A tyrosine sits midway along a strand of this target, an MD-2-related lipid-recognition domain-containing protein from Sophophora, with leucine, valine and proline side chains nearby. The starting binder, a 78-residue miniprotein, meets this mostly greasy patch with its third strand and second helix. The structures and effects described here are computational predictions, judged at the binding interface, and none has been measured.

Target sequence: MRTELFFIHFLVIIHLAKVVKPAVEFTNIICTSLDKTFSDFEYCYLKSINRTYKYFSLKVNLFKVPITSVKINLALYKRFNGYKPFLYNVTFDACKFLMNRKSQPVSLYFYEFFSSVSNMNHSCPYDHDLIMEKLTTDIINHRFTKILPFPDGDYMIKMHWFAYDINRAVFQIYFTKK

Starting binder: QNYLEKKFREIAKSYGADDIVRFEFFEDDEDGFLTVYLEEKDGDFSFEFNFEKDLDEEEIEFVLKQFKKFLELMKKKQ

Modelled complex:
């Protein structure tokens, strides 16, 4: 009984230490609409509460709903001499993916980074604005340090979204892994 | 380039995915890219490997490990 209590206290201290010192930190976010008659960002910002608590929030207004055709390209870049393609480049039909998420396991892996903080959580059609609120590095840290540990350095995720095969927006999320 | 392609193909074969792997190579004076394509149902996935002539063995091993991990993910979801 006392041994289990001491062990539980030790585990809590370890978990708190991990939460206090994230390996991944957001450094910049750029959101660009490529067609403001189709959609535009109402807001897109990085907020820094302190050195260990930063989050990303965005909202996209959709002007031509319902939307029934969505394709996503998501690519990772690492900074060498400039940002260069590194490892991951995923392209998928988001409408089909959201109908059966298990059919595209790689797409599912990347979707899970933001799904819990987003209203992009149902199959097409979409007839409401898109929202992602307070995306932190917590789940990214877990995946970058334990499941798929990444080399230290500066990274950028670039996401293009296409509606009806036209590139409508670009999201660029910058982060550092230490 | 043939070394990396050989390694990726060996890993793909061990997971029964060697027929869905395609390679694309590009190189200029400062850097080069090897792209390893994996086709998914209704989409595609690629590993892009940059070698700015100072890329080390540890980074290569990391990329190969990441590729293997995603092949495992694809296999488990079938």
């Amino acid at each position: 009984m006392r041994t289990e209590l001491f062990f539980i206290h030790f585990l809590v201290i370890i978990h708190l230490a991990k939460v206090v010192k994230p390996a991944v930190e957001f450094t910049n976010i750029i959101c660009t609409s490529l067609d403001k008659t189709f959609s535009d960002f109402e807001y897109c910002y990085l907020k820094s509460i302190n050195r260990t608590y930063k989050y990303f929030s965005l909202k996209v207004n959709l002007f031509k709903v319902p939307i029934t055709s969505v394709k996503i390209n998501l690519a990772l870049y690492k900074r060498f001499n400039g940002y260069k393609p590194f490892l991951y480049n995923v392209t998928f039909d988001a409408c089909k993916f959201l109908m059966n998420r298990k059919s595209q396991p790689v797409s599912l892996y990347f979707y899970e980074f933001f799904s819990s903080v987003s209203n992009m959580n149902h199959s097409c059609p979409y007839d409401h604005d898109l929202i992602m609120e307070k995306l932190t590095t917590d789940i990214i840290n877990h995946r970058f340090t334990k499941i798929l540990p990444f080399p230290d350095g500066d990274y950028m995720i670039k996401m293009h979204w296409f509606a009806y095969d036209i590139n409508r927006a670009v999201f660029q999320i910058y982060f550092t892994k230490k | 380039q043939n070394y990396l392609e050989k390694k990726f193909r060996e890993i793909a074969k061990s997971y029964g995915a060697d027929d869905i792997v395609r390679f694309e190579f590009f190189e200029d004076d400062e850097d080069g890219f090897l792209t390893v394509y994996l086709e998914e149902k209704d989409g595609d996935f690629s590993f892009e490997f940059n070698f700015e002539k100072d890329l080390d063995e540890e980074e290569i091993e990391f990329v190969l490990k990441q590729f293997k991990k995603f092949l495992e993910l694809m296999k488990k979801k079938q």

That tyrosine is the target's Tyr88. At the outset, the binder's Phe47 rests against it and Gln66 hydrogen-bonds to it. The binder's Phe45, Phe70 and Met74 gather around the target's Val106, while Phe62 covers the target's Leu87, Phe150 and Pro151. Every mutation below is in the binder, and each mutant is compared with the best design so far.

The first mutant, E40K/F45L, leaves predicted affinity about the same. On the third strand, Phe45 reaches the target's Val90 and Val106, whereas the smaller leucine keeps only Val106. On the second strand, Glu40 grazes the target's Gln104, and lysine finds no steady partner. Elsewhere, the binder's Asp31 loses its salt bridge to the target's Lys84, and Gln66 gains the target's Phe150. Losses and gains may offset each other, and neither mutation is kept.

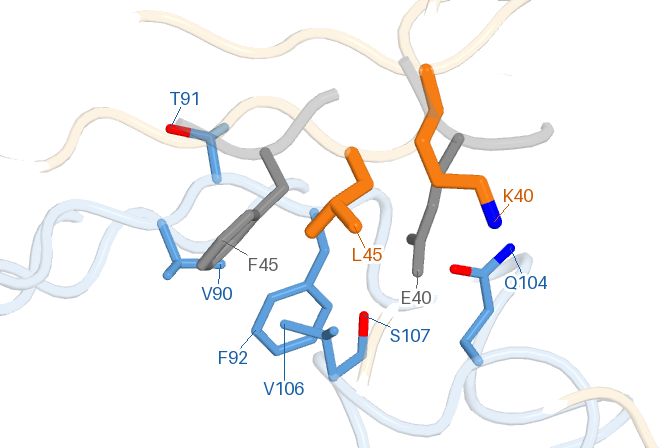
E40K/F45L near the target's Val90, Gln104 and Val106, with the old binder laid onto the new pose, old side chains in gray, new ones in orange and target residues in blue. In every panel, a dashed line is a polar contact in that particular model; a bond that most other predictions lack is treated as absent in the text.

With F33I, on the second strand, predicted affinity holds roughly steady. The phenylalanine ring lies against the target's Lys84, while isoleucine only brushes Lys84 and Pro85, and the Asp31 salt bridge disappears. Neither contact seems essential, but the starting design stays.

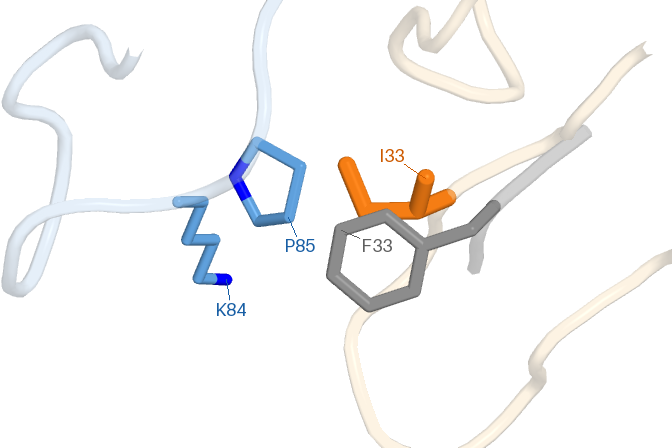
F33I beside the target's Lys84 and Pro85.

F47L, on the third strand, raises predicted affinity. Where phenylalanine leans on the target's Tyr88, leucine sits against Val90. A smaller side chain that is still hydrophobic may fit more easily between the binder's strand and the target's. This becomes the best design so far.

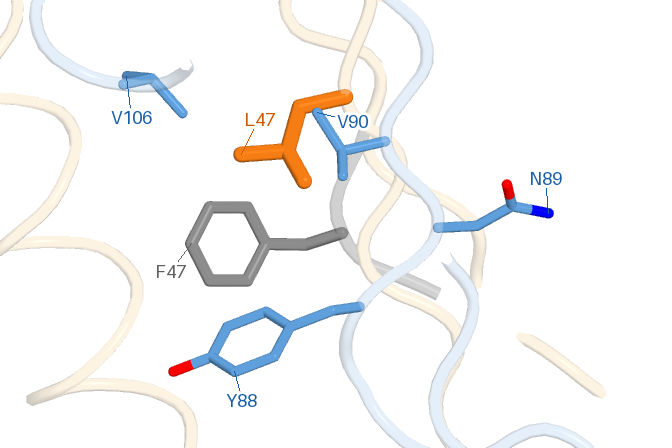
F47L with the target's Tyr88, Val90 and Val106, the old binder laid onto the new pose.

Next comes M74Q, late in the second helix, and predicted affinity falls. Methionine presses against the target's Val106, but glutamine hardly reaches it. The two are similar in length, so the likely trouble is a polar amide facing a valine that offers no side-chain hydrogen bond. The binder's Phe70 also loses the target's Tyr109. Met74 stays.

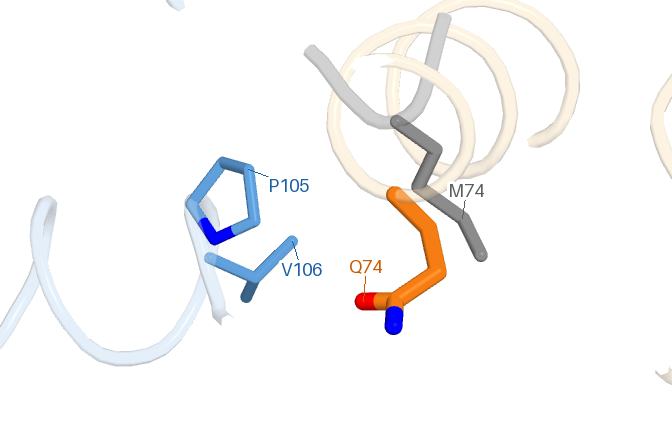
M74Q next to the target's Pro105 and Val106.

Predicted affinity rises with E48K/F70I. On the third strand, lysine keeps the glutamate's packing and backbone hydrogen bond with the target's Asn89, as a main-chain bond can survive a reversal of charge. In the second helix, Phe70 touches the target's Tyr88, Val106, Tyr109 and Phe110, and isoleucine retains just Tyr88 and Val106. The binder's Leu47 also lets go of Val90. These thinner contacts don't explain the gain, and neither mutation can be credited alone. Both join F47L.

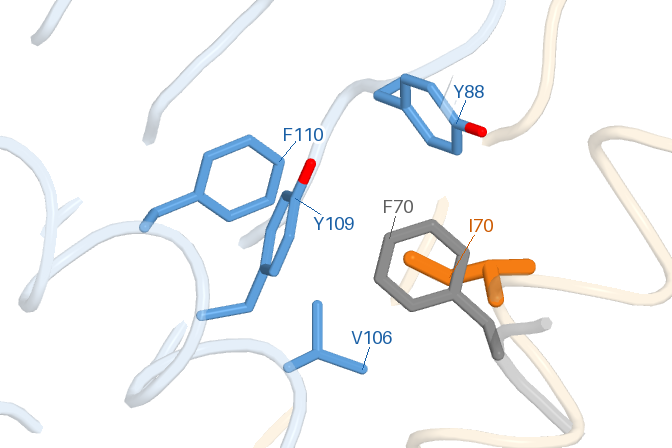
F70I among the target's Tyr88, Val106, Tyr109 and Phe110.

S46I, on the third strand, brings a large fall in predicted affinity. Serine and isoleucine make the same backbone hydrogen bond with the target's Thr91, so the contacts give no clear cause. Possibly a bulky, greasy side chain suits the space beside that threonine less well than a small polar one. Ser46 is retained.

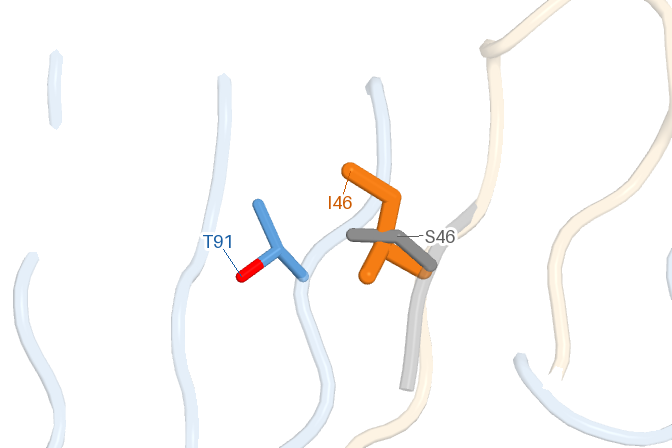
S46I across from the target's Thr91.

For E52L/K69R, predicted affinity goes up. On the third strand, Glu52 touches the target's Phe80, while leucine has no steady contact. In the second helix, Lys69 lies on the target's Leu148, and arginine shifts to Pro149, as the binder's Phe62 loses Phe150. Arginine's flat guanidinium group may sit well on a proline ring, though the mutations are not tested separately. Both are carried forward, alongside F47L, E48K and F70I.

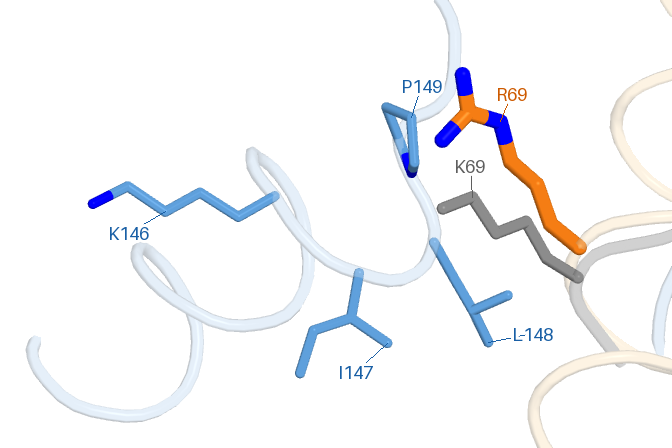
K69R by the target's Lys146, Ile147, Leu148 and Pro149.

K6R, in the first helix, lowers predicted affinity. Neither lysine nor arginine has a steady target contact here, yet the binder's Arg69 leaves the target's Pro149 and Phe33 leaves Pro85. The effect is presumably indirect, perhaps a small change in how the binder sits. Lys6 remains.

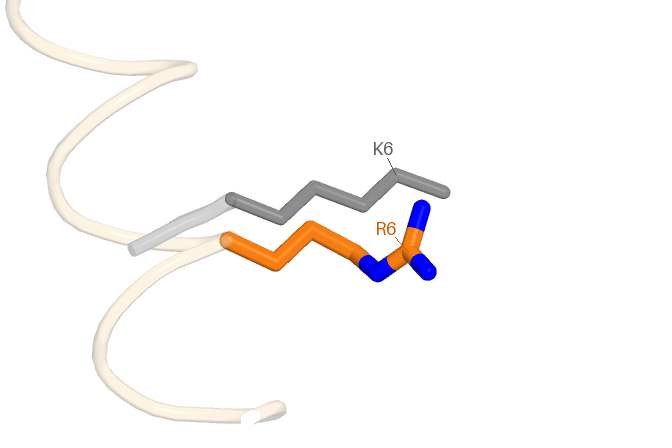
K6R, with no target residue near enough to draw.

Back in the second helix, M74L sends predicted affinity sharply down. Leucine still meets the target's Val106, as methionine does, but the binder's Gln66 loses a hydrogen bond to the backbone of the target's Pro149, and Arg69 comes off that proline. New contacts from the binder's Phe62 to Phe86 and Phe150 do not compensate. Taken with M74Q, this suggests the position needs a side chain that is both nonpolar and unbranched. Methionine is kept.

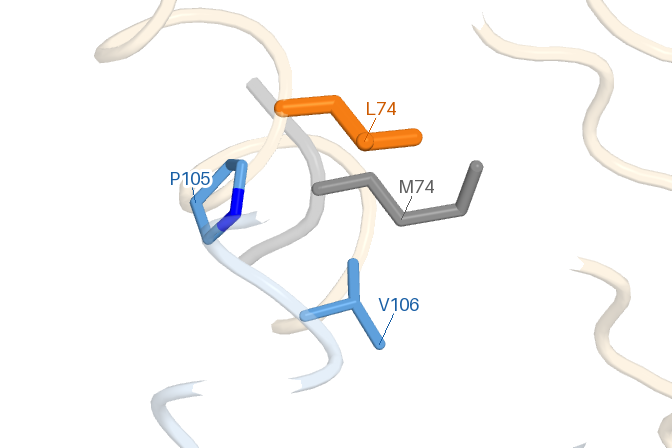
M74L against the target's Pro105 and Val106.

Predicted affinity drops steeply with T35V/K68R. These positions, on the second strand and second helix, make no steady target contact before or after. Even so, the binder's Gln66 and Arg69 release the target's Pro149, and Gln66 loses Leu87 too. The helix may be seated differently, but which mutation is responsible is unclear. Both are discarded.

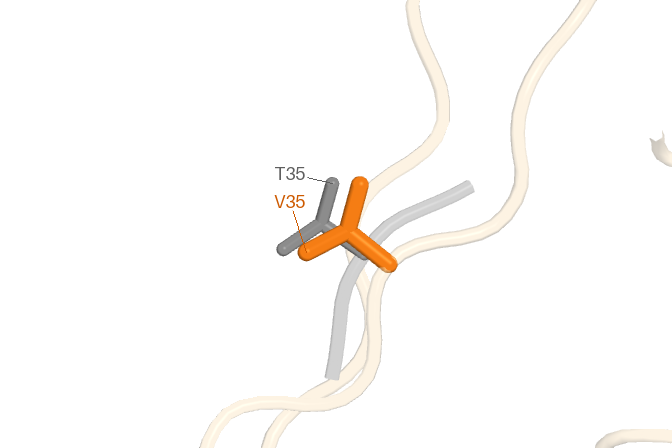
T35V, with no target residue close enough to show.

N2E/V21T makes little difference to predicted affinity. Position 2 is in the opening loop and position 21 on the first strand, and neither the old nor the new residues engage the target steadily. The binder's Glu30 picks up the target's Pro85 to no evident benefit, so the best design so far is unchanged.

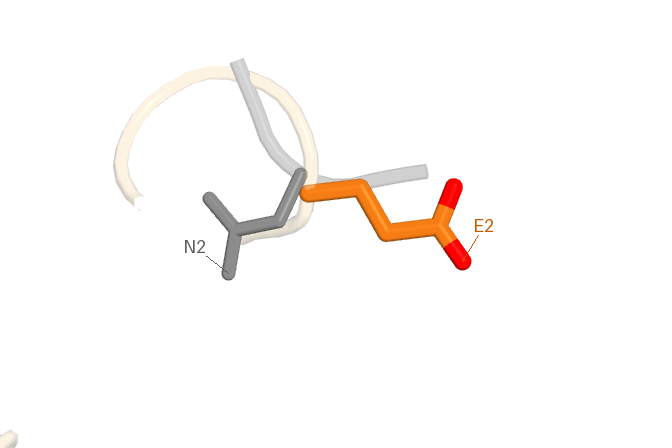
N2E, too far from the target for any of its residues to be drawn.

With F49M, on the third strand, predicted affinity falls a long way. Methionine touches the target's Leu87 and Tyr88 just as phenylalanine does, but the binder's Gln66 and Arg69 lose Pro149, and Met74 loses Val106. The broad, rigid ring may brace the surrounding interface in a way a flexible chain cannot. Phe49 stays.

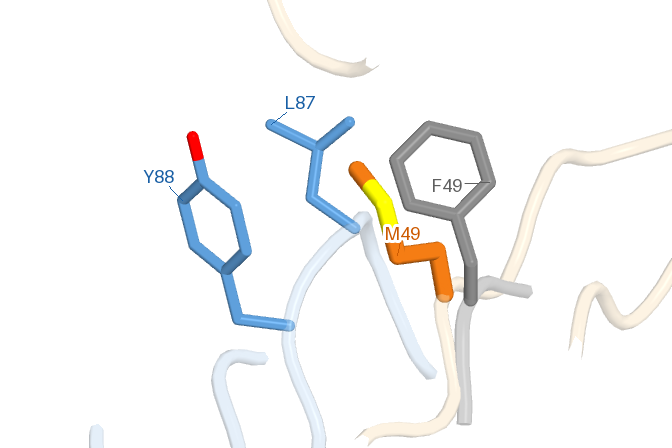
F49M facing the target's Leu87 and Tyr88.

D31L, in a binder loop, reduces predicted affinity. Asp31 by now has no steady partner, whereas leucine reaches the target's Phe80, and the binder's Asp28 forms a salt bridge with Lys84. Meanwhile the binder's Phe33 comes away from the target's Pro85, and Gln66 and Arg69 from Pro149. The new grip at the edge seems a poor exchange, and it is not kept.

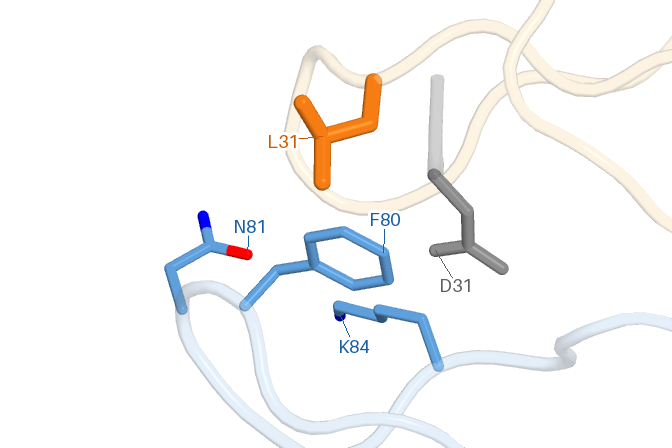
D31L near the target's Phe80, Asn81 and Lys84, the old binder laid onto the new pose.

Combining two earlier mutations as D31L/S46I, predicted affinity falls. In the loop, Leu31 only skims the target's Phe80 and Lys84, and on the strand, Ile46 preserves serine's backbone bond to Thr91. The binder's Asp28 again pairs with Lys84, and the Pro149 contacts again vanish. The drop is milder than for S46I alone on an earlier design, so the two penalties do not appear simply to add. Neither mutation is adopted.

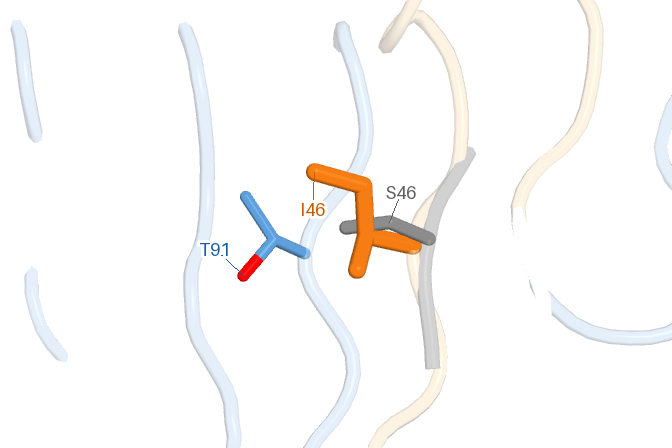
S46I in the double mutant, opposite the target's Thr91.

N2E/K76L produces a steep fall in predicted affinity. Position 2 remains clear of the target. In the closing loop, Lys76 grazes the target's Pro105, while leucine makes no steady contact. The binder's Lys77 also loses Pro105, and Gln66 loses Leu87. Since N2E is tolerated alongside V21T, suspicion falls on K76L, which puts a greasy residue at a probably exposed position, though it is never tested alone. Both are left out.

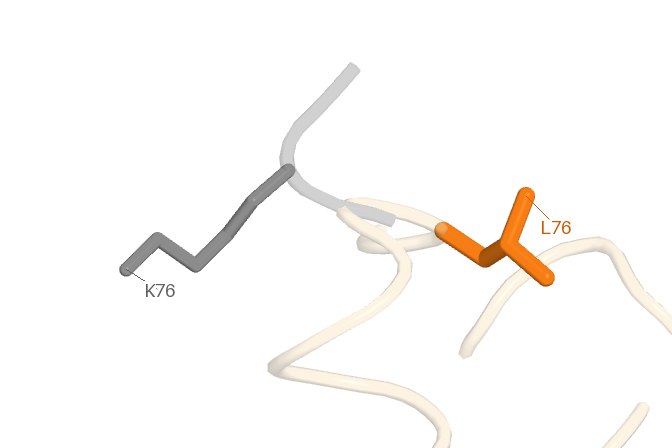
K76L with the old binder laid onto the new pose and no target residue near enough to draw.

The best design overall carries F47L, E48K, E52L, K69R and F70I. Its predicted affinity is far above that of the starting binder, and its interface is modelled with confidence.

Final binder: QNYLEKKFREIAKSYGADDIVRFEFFEDDEDGFLTVYLEEKDGDFSLKFNFLKDLDEEEIEFVLKQFKRILELMKKKQ

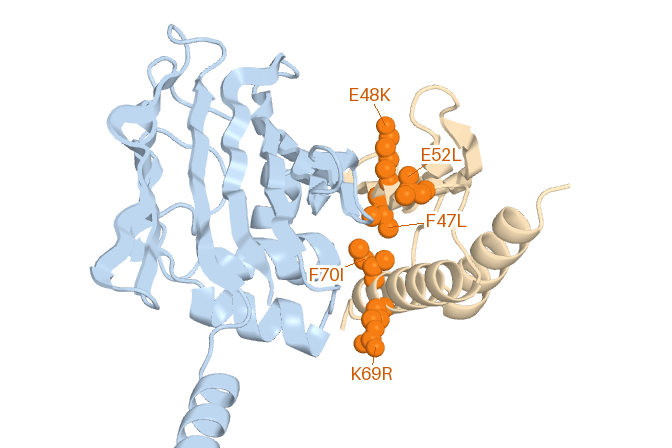
The final complex, with the target in pale blue, the binder in pale orange and the side chains that differ from the start as orange spheres.

For this target, the predictions favor a binder that pairs strand with strand. The binder's Asp44, Ser46, Lys48 and Asn50 make backbone hydrogen bonds to the target's Asp93, Thr91, Asn89 and Leu87, and Asp44 adds a salt bridge to Lys96. Along the binder's strand, they favor serine over isoleucine at 46, leucine over phenylalanine at 47, and an aromatic ring at 49 to cover the target's Leu87 and Tyr88.

The target's Val106 calls for nonpolar neighbors, supplied by the binder's Phe45, Ile70, Leu73 and Met74, with methionine preferred to glutamine or leucine at 74. Nearby, the binder's Phe62 covers the target's Leu87 and Pro151, Gln66 hydrogen-bonds to Tyr88 and the Pro149 backbone, and Arg69 lies on Pro149. Many mutants with lower predicted affinity lose that hold on Pro149, so it looks worth protecting. The predictions argue against trading it for contacts around the target's Phe80 and Lys84, against leucine at binder position 31 and probably 76, and against assuming that a conservative swap away from the interface is harmless.